# Side-chain replacements in a minibinder for an ECF sigma subunit

The target is an ECF family RNA polymerase sigma subunit from Alcanivorax sp. MD8A.

Target sequence: MLERLKTVLQVIYLVFNEGYLSARGDSTLRQDLSEEAIRLAELLNALLPEPQPEAMGLLALMLLHHARRHTRLSVDGELVLLEEQDRSQWDQEEIQRADQLIRHALRSQRFGPYTLQAAIAAVHALSPSSDATDWHEIVGLYDVLLQHMPTPVVALNRAGA

Starting binder sequence: MSKEEYDEAVDAVFEILYLAAEKGILDKETVEKYEKIAKSGGDIKKLVDALEELLVENAKKNQ

Backbone model:
């Protein structure tokens, strides 16, 4: 099981993204896909014999994205800037669950890219407003993420912070 | 994705689903059905579709 964990996490995240990133989903089935991926990650974490930081990190990352599912698109189907989203509509239970998972994963010496991406998302989600966002913490997290994923996309996202 | 990489992904995911079936969380017959369907594919989209159908069908059986 553990030797295949990375593959399992990749598949779960592909299922999530199919449901979550479908901006033009014409059926409730697409919303169900993101929720099914979360259930699979919860099941995986429950079945693993020891806590695995990346399994916890992926679950947290998906919960943080899902918590904002009602505010990410306007009525016209356009992406809404994070600073313009109504934070009162974010699912606080999912945000708190994700925060607990991230804190657990970060205490390990074996956390990786899913945990780091979740931690970045959590800084945004736990801030009371866009003006209160701790951009120094986000830059620091991106610096660590670049060590794990030295890709142009991550470098660009870090520069924008 | 190569056929070998796809087969490994199916095996990895269904290893977890069979553990869930052993604990009674999923219906074993349903897991077996969709493993066969997923293995007949060679495309990550087919695996995603099979997993979706498995979970929907299992939820209906465990109402």
């Amino acid at each position: 099981m553990l030797e295949r964990l990375k593959t399992v996490l990749q598949v779960i995240y592909l299922v999530f993204n199919e449901g979550y990133l479908s901006a033009r989903g014409d059926s409730t089935l697409r919303q169900d896909l993101s929720e099914e991926a979360i259930r699979l990650a919860e099941l995986l974490n429950a079945l693993l014999p020891e806590p695995q930081p990346e399994a916890m990190g992926l679950l947290a990352l998906m919960l943080l994205h899902h918590a904002r599912r009602h505010t990410r698109l306007s009525v016209d189907g356009e992406l809404v800037l994070l600073e313009e989203q109504d934070r009162s509509q974010w699912d606080q239970e999912e945000i708190q669950r994700a925060d607990q998972l991230i804190r657990h994963a970060l205490r390990s010496q074996r956390f990786g890219p899913y945990t780091l991406q979740a931690a970045i998302a959590a800084v945004h989600a736990l801030s009371p407003s866009s003006d209160a966002t701790d951009w120094h913490e986000i830059v620091g997290l991106y610096d660590v993420l670049l060590q794990h994923m030295p890709t142009p996309v991550v470098a660009l996202n870090r520069a924008g912070a | 994705m190569s056929k070998e990489e796809y087969d490994e992904a199916v095996d990895a995911v269904f290893e977890i689903l069979y553990l869930a079936a052993e604990k009674g969380i999923l219906d074993k017959e349903t897991v077996e059905k969709y493993e066969k369907i997923a293995k007949s594919g060679g495309d990550i989209k087919k695996l995603v579709d099979a997993l979706e159908e498995l979970l929907v069908e299992n939820a209906k059986k465990n109402q």

All structures and binding outcomes here come from computer prediction, not from measurement.

## Valine 13 to isoleucine

Would changing the binder's valine 13 to isoleucine help or hurt the interaction?

It is predicted to hurt. The replacement enlarges a hydrophobic side chain in helix 1, but neither version has a reliable placement on the target, so contacts cannot explain the difference. The starting sequence remains the working design.

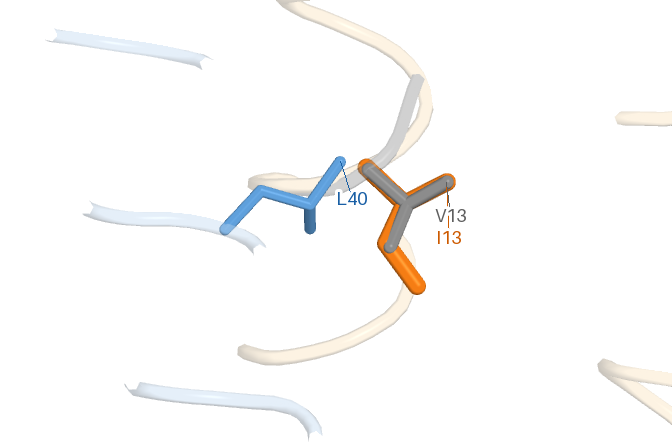
Valine 13 to isoleucine with target Leu40, the old binder overlaid on the new pose (old side chain gray, new orange, target residues blue). Here and below, any dashes link polar atoms that lie close in one sampled model; the text follows the consensus of the predictions, so the two can differ.

## Alanine 12 to glutamine and valine 48 to phenylalanine

How does a variant with alanine 12 to glutamine and valine 48 to phenylalanine compare with the working design?

It is predicted to bind more weakly. The replacements add bulk to binder helices 1 and 3, respectively. With the binding arrangement still uncertain, neither can be singled out, and both are dropped.

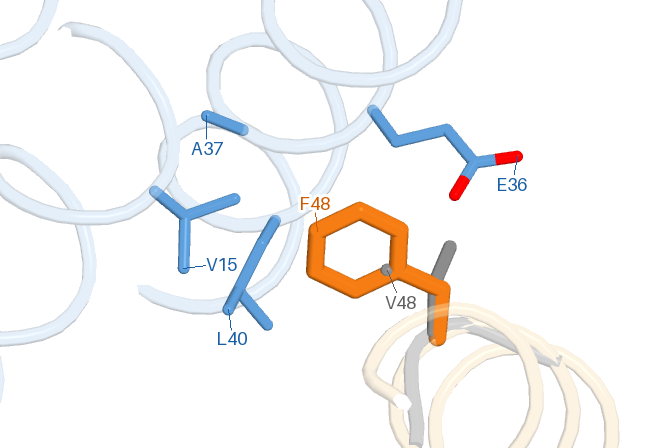
Valine 48 to phenylalanine with target Val15, Glu36, Ala37 and Leu40, the old binder overlaid on the new pose.

## Isoleucine 16 to glutamine

What is the best estimate of how isoleucine 16 to glutamine affects binding?

It weakens binding, by this estimate. A polar amide in helix 1 may be a poor substitute for hydrocarbon, though there are no trustworthy contacts to check this against. Ile16 stays.

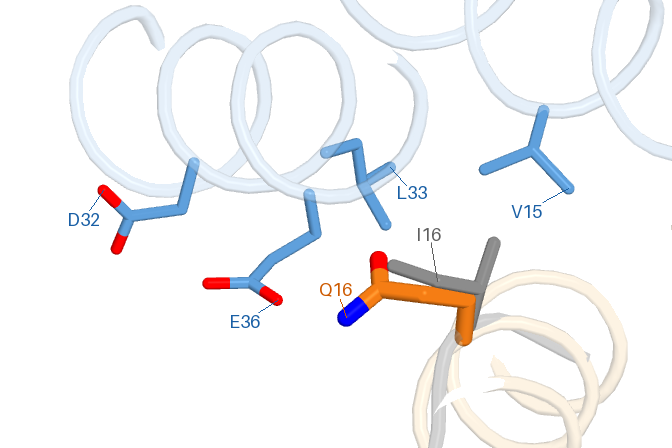
Isoleucine 16 to glutamine with target Val15, Asp32, Leu33 and Glu36, the old binder overlaid on the new pose.

## Valine 13 to leucine

Would valine 13 to leucine help or hurt?

The prediction is that it hurts. Leucine generally suits helices better than valine, yet the binder still finds no convincing position. Both larger side chains tried here fare worse, for unclear reasons, and Val13 stays.

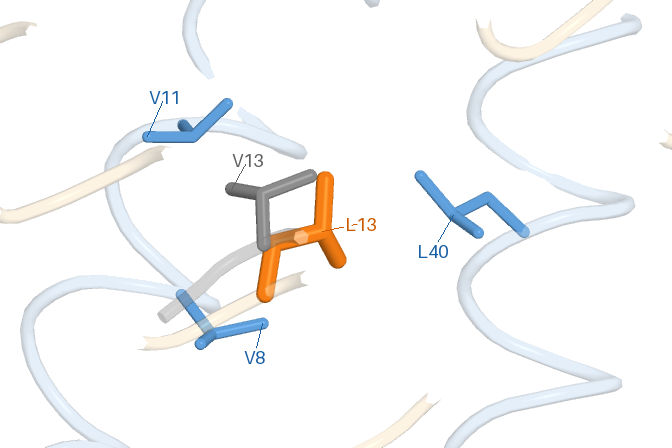
Valine 13 to leucine with target Val8, Val11 and Leu40.

## Alanine 12 to glutamate

How does the alanine 12 to glutamate variant bind relative to the working design?

More weakly, in the model. The replacement brings both length and negative charge to helix 1, and without a dependable pose their effects cannot be separated. Ala12 is retained.

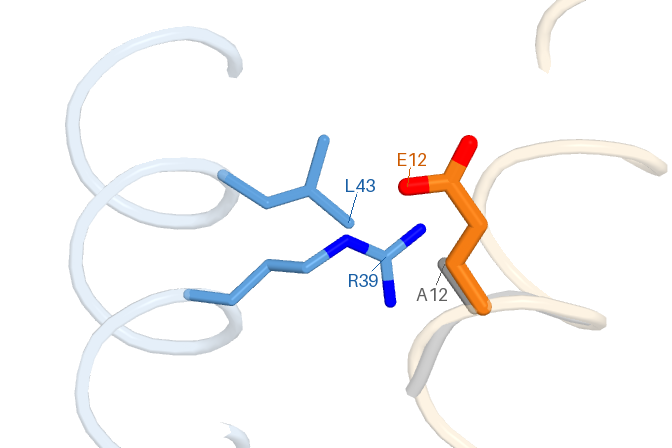
Alanine 12 to glutamate with target Arg39 and Leu43, the old binder overlaid on the new pose.

## Glutamate 52 to lysine

Is glutamate 52 to lysine likely to strengthen, weaken or preserve binding?

It roughly preserves it, by this estimate. The charge reversal in helix 3 leaves the binder's placement unresolved, so it says little about what this position would prefer in a settled interface. The working design is unchanged.

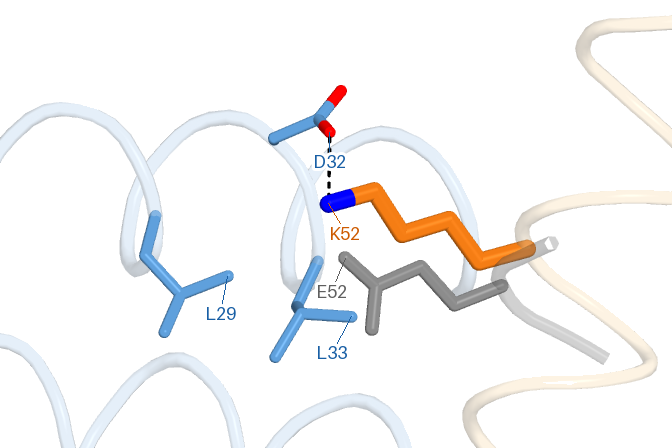
Glutamate 52 to lysine with target Leu29, Asp32 and Leu33.

## Isoleucine 25 to glutamate

Does isoleucine 25 to glutamate help or hurt the interaction?

It is predicted to help. The binder now takes up a credible pose, with Glu25, in a loop, resting against target Leu43. Glutamate's methylene groups can lie against a leucine while its charged tip stays in water, though that contact alone hardly explains why the whole binder settles. This variant becomes the working design.

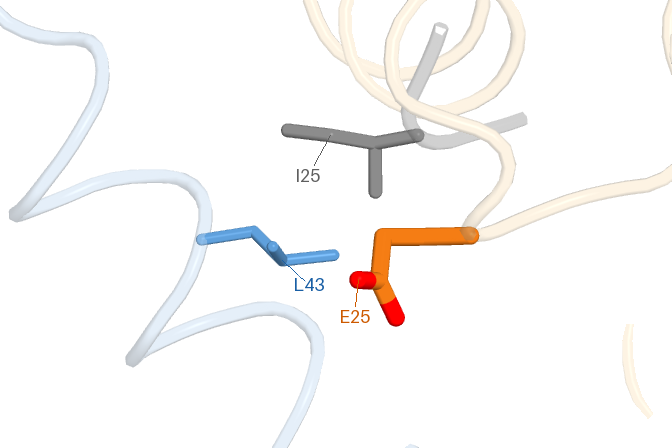
Isoleucine 25 to glutamate with target Leu43.

## Glutamate 25 to valine

How does the glutamate 25 to valine variant compare with the working design?

It is expected to bind far more weakly. Binder Glu25 lies against target Leu43, whereas valine leaves the complex without a reliable arrangement. Valine and the original isoleucine are both hydrophobic and branched near the backbone, suggesting that this loop prefers something flexible or polar. Glu25 stays.

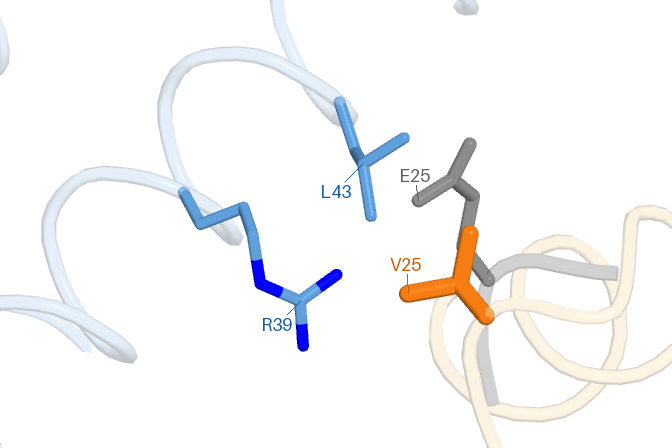
Glutamate 25 to valine with target Arg39 and Leu43.

## Alanine 9 to leucine

What would alanine 9 to leucine be estimated to do to binding?

Weaken it greatly, by this estimate. Ala9, in binder helix 1, only grazes target Thr7, and with leucine the pose becomes uncertain. A light contact need not mean spare room, and the larger side chain may crowd this spot. Ala9 is kept.

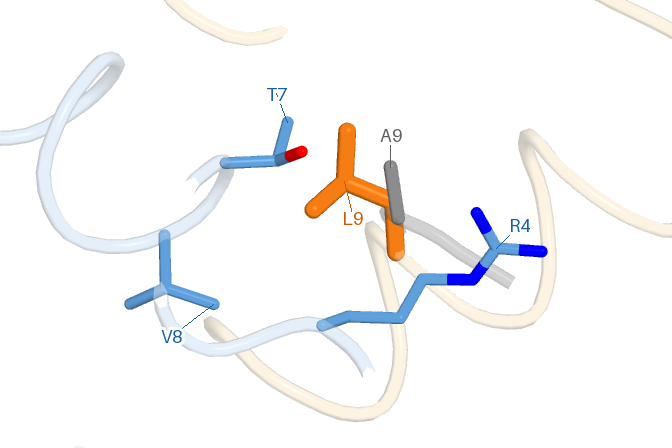
Alanine 9 to leucine with target Arg4, Thr7 and Val8.

## Alanine 12 to valine

Would alanine 12 to valine help or hurt?

It hurts badly, according to the prediction. Binder Ala12 sits against target Arg4, while the valine variant has no dependable placement. Glutamate also fared worse here, as did glutamine in a pair, so limited space is a plausible common cause. Ala12 stays.

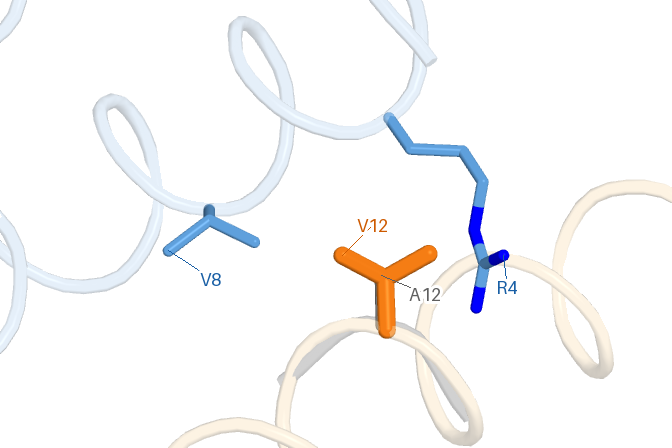
Alanine 12 to valine with target Arg4 and Val8, the variant overlaid on the earlier design's pose.

## Valine 48 to isoleucine

How does the valine 48 to isoleucine variant bind compared with the working design?

Much more weakly, as modelled. Binder Val48 nestles against target Val11 and Leu14, and a single extra carbon is enough to unsettle the pose. This hydrophobic fit seems tight, consistent with the earlier pair containing phenylalanine here. Val48 remains.

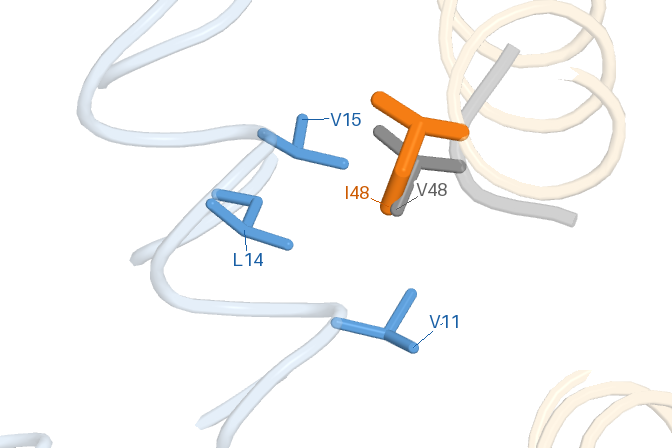
Valine 48 to isoleucine with target Val11, Leu14 and Val15.

## Glutamate 52 to alanine

Should glutamate 52 to alanine strengthen, weaken or preserve binding?

It strengthens binding greatly, by this estimate. Binder Glu52 presses against target Val15, Glu18 and Leu33, bringing its negative charge close to that of Glu18. Alanine keeps only the Leu33 contact, and binder Val48 now reaches target Val15.

Relief from repulsion and crowding probably lets helix 3 seat better, even though binder Asp49 now comes near target Glu18. Lysine also removed the negative charge, without benefit, but it is long and was tried before the binder had a settled pose. The Ala52 variant becomes the working design.

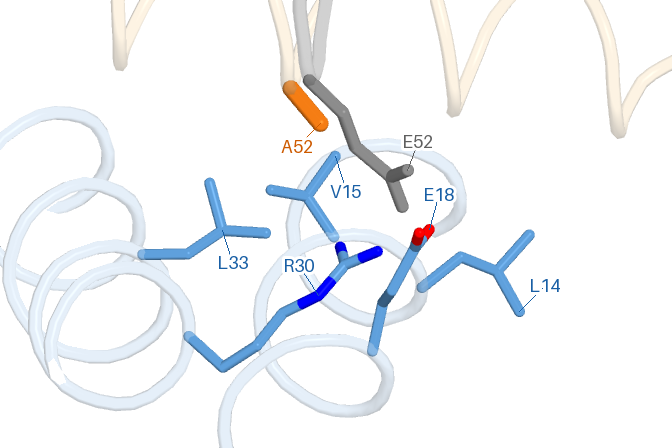
Glutamate 52 to alanine with target Leu14, Val15, Glu18, Arg30 and Leu33.

## Alanine 59 to arginine

Would alanine 59 to arginine help or hurt the interaction?

Neither, really, in the prediction. Ala59, in binder helix 3, just brushes target Glu36. Arginine lies against target Asp32 and Glu36 and forms salt bridges with both and with Glu35. The charges match, but shedding water and immobilizing a long side chain may cancel the gain. Arginine is not carried forward.

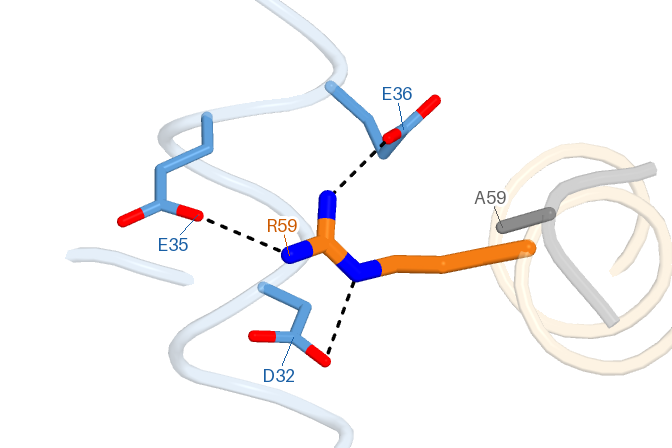
Alanine 59 to arginine with target Asp32, Glu35 and Glu36.

## Leucine 19 to isoleucine and leucine 47 to asparagine

How does a variant with leucine 19 to isoleucine and leucine 47 to asparagine compare with the working design?

It is predicted to bind far more weakly. Binder Leu19 ordinarily meets target Leu47, and the binder's own Leu47 meets target Val11, but the variant has no reliable pose. One replacement reshapes a hydrophobic contact and the other makes one polar. Either could be responsible, and both are dropped.

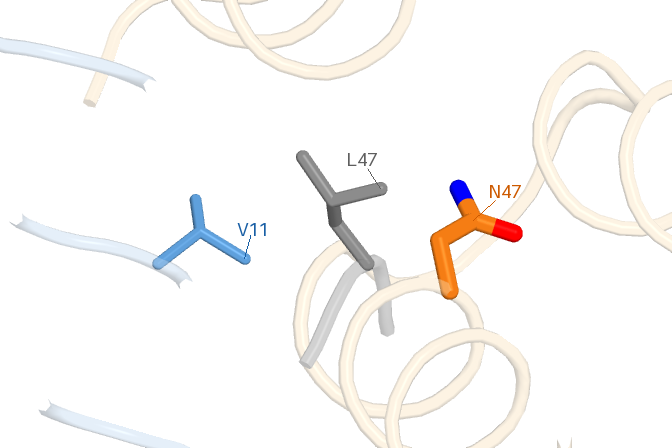
Leucine 47 to asparagine with target Val11, the variant overlaid on the earlier design's pose.

## Isoleucine 44 to glutamate

What is the likely effect of isoleucine 44 to glutamate on binding?

It leaves binding about the same, by this estimate. Ile44, in binder helix 3, only skims target Val11 and Leu14. Glutamate rests on Leu14 and hydrogen-bonds to target Gln10, while binder Ala59 settles against target Glu36. The position seems peripheral enough to tolerate a charge, and the new bond may merely replace one to water. The working design keeps Ile44.

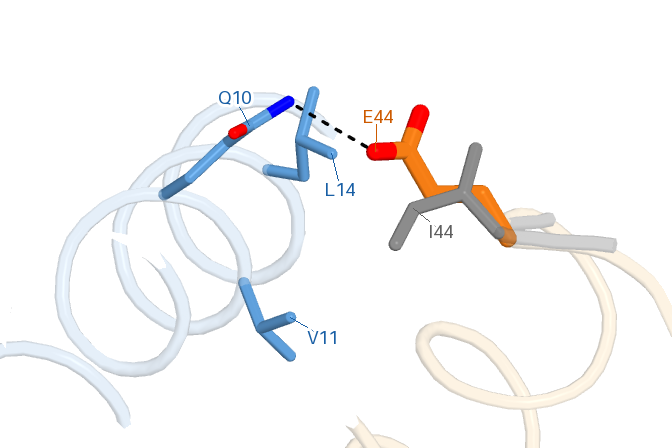
Isoleucine 44 to glutamate with target Gln10, Val11 and Leu14.

## Isoleucine 16 to phenylalanine and valine 56 to leucine

Would isoleucine 16 to phenylalanine, together with valine 56 to leucine, help or hurt?

The pair is predicted to help. Binder Ile16 touches target Val8 and Leu44, and phenylalanine extends that reach to Leu40 and Leu43. In helix 3, Leu56 meets target Leu33, whereas valine met Leu29.

Elsewhere, binder Glu8 gains a salt bridge to target Arg4, and binder Ala12 and Ala20 come against target Thr7 and Leu43, respectively. Binder Val13 loses touch with target Val8. Fuller coverage of the hydrophobic surface is a plausible explanation, though neither replacement can be credited alone. Both enter the working design.

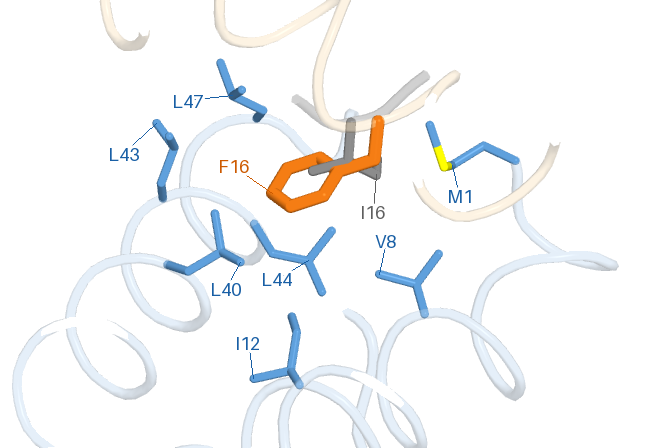
Isoleucine 16 to phenylalanine with target Met1, Val8, Ile12, Leu40, Leu43, Leu44 and Leu47.

## Alanine 12 to glutamine and leucine 55 to arginine

How does a variant with alanine 12 to glutamine and leucine 55 to arginine bind relative to the working design?

Far more weakly, the model suggests. Binder Ala12 fits against target Arg4 and Thr7, and binder Leu55 against target Glu36 and Leu40. After the replacements, the pose is no longer dependable. Glutamine may be too large, or arginine may spoil the packing on Leu40 despite the acid nearby. The effects cannot be separated, and neither replacement is kept.

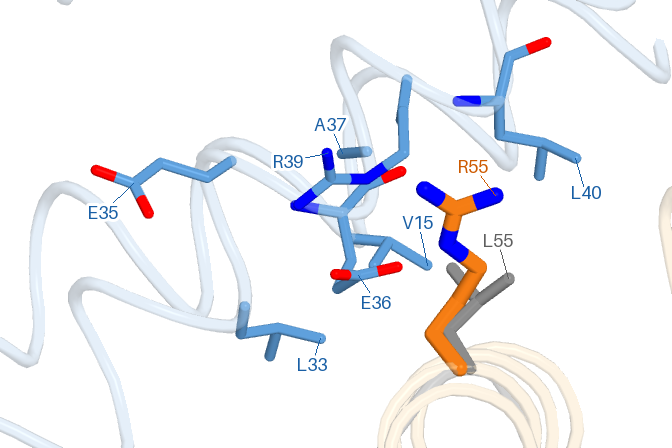
Leucine 55 to arginine with target Val15, Leu33, Glu35, Glu36, Ala37, Arg39 and Leu40, the variant overlaid on the earlier design's pose.

## Phenylalanine 16 to methionine and leucine 55 to methionine

Would phenylalanine 16 to methionine, with leucine 55 to methionine, strengthen, weaken or preserve binding?

It weakens binding greatly, by this estimate. Binder Met16 retains target Val8 and Leu44 but gives up Leu40 and Leu43, and binder Leu17 also loses Leu40. Met55 keeps leucine's contacts with target Glu36 and Leu40. The losses point toward the missing ring, although Met55 may contribute. Both replacements are dropped.

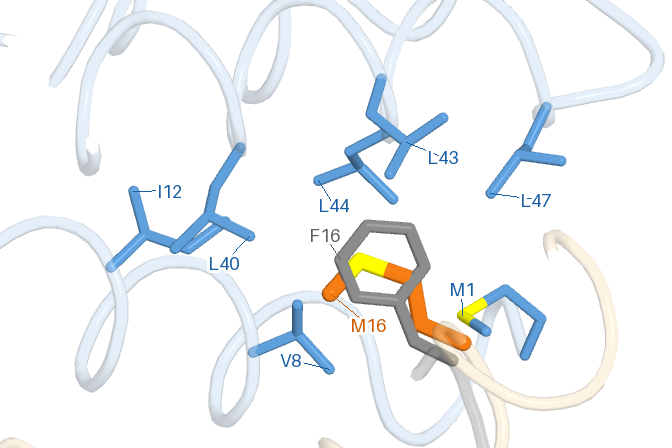
Phenylalanine 16 to methionine with target Met1, Val8, Ile12, Leu40, Leu43, Leu44 and Leu47.

## The resulting design and the target's preferences

The best design carries isoleucine 25 to glutamate, glutamate 52 to alanine, isoleucine 16 to phenylalanine and valine 56 to leucine. It is predicted to bind far better than the start, with a confidently modelled interface.

Final binder sequence: MSKEEYDEAVDAVFEFLYLAAEKGELDKETVEKYEKIAKSGGDIKKLVDALAELLLENAKKNQ

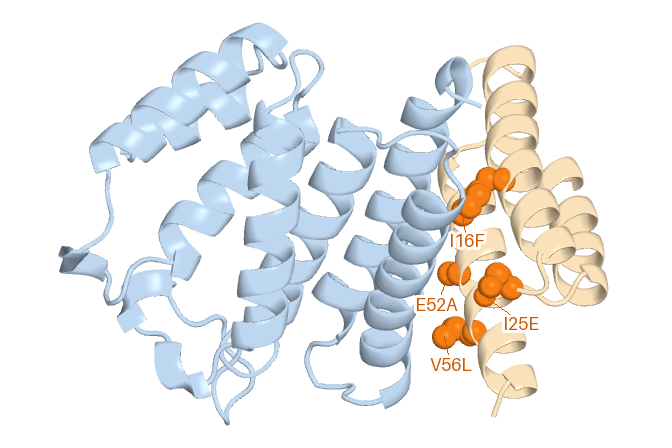
The whole final complex, with the target pale blue, the binder pale orange and side chains that differ from the start as orange spheres.

The predictions favor hydrophobic packing from binder helices 1 and 3 onto the target's largely nonpolar helical surface. In helix 1, they favor a broad ring at 16 to span target Val8, Leu40, Leu43 and Leu44, with Val13 on target Val11 and Leu19 on target Leu47. In helix 3, Leu47, Val48, Leu51 and Leu55 cover target Val11, Leu14, Val15 and Leu40, while a small Ala52 and a longer Leu56 share target Leu33.

Among charged residues, the predictions favor glutamate at binder loop position 25, beside target Leu43. Binder Glu8 and Glu15 pair with target Arg4, though neither was varied. New polar contacts from binder positions 44 and 59 bring no clear predicted gain.

The predictions argue against enlarging binder positions 9, 12, 13 and 48, placing valine or isoleucine at 25, or putting an acid at 52 beside target Glu18. Polar side chains at binder positions 16, 47 and 55 also look unfavorable, although the last two were tried only alongside other replacements.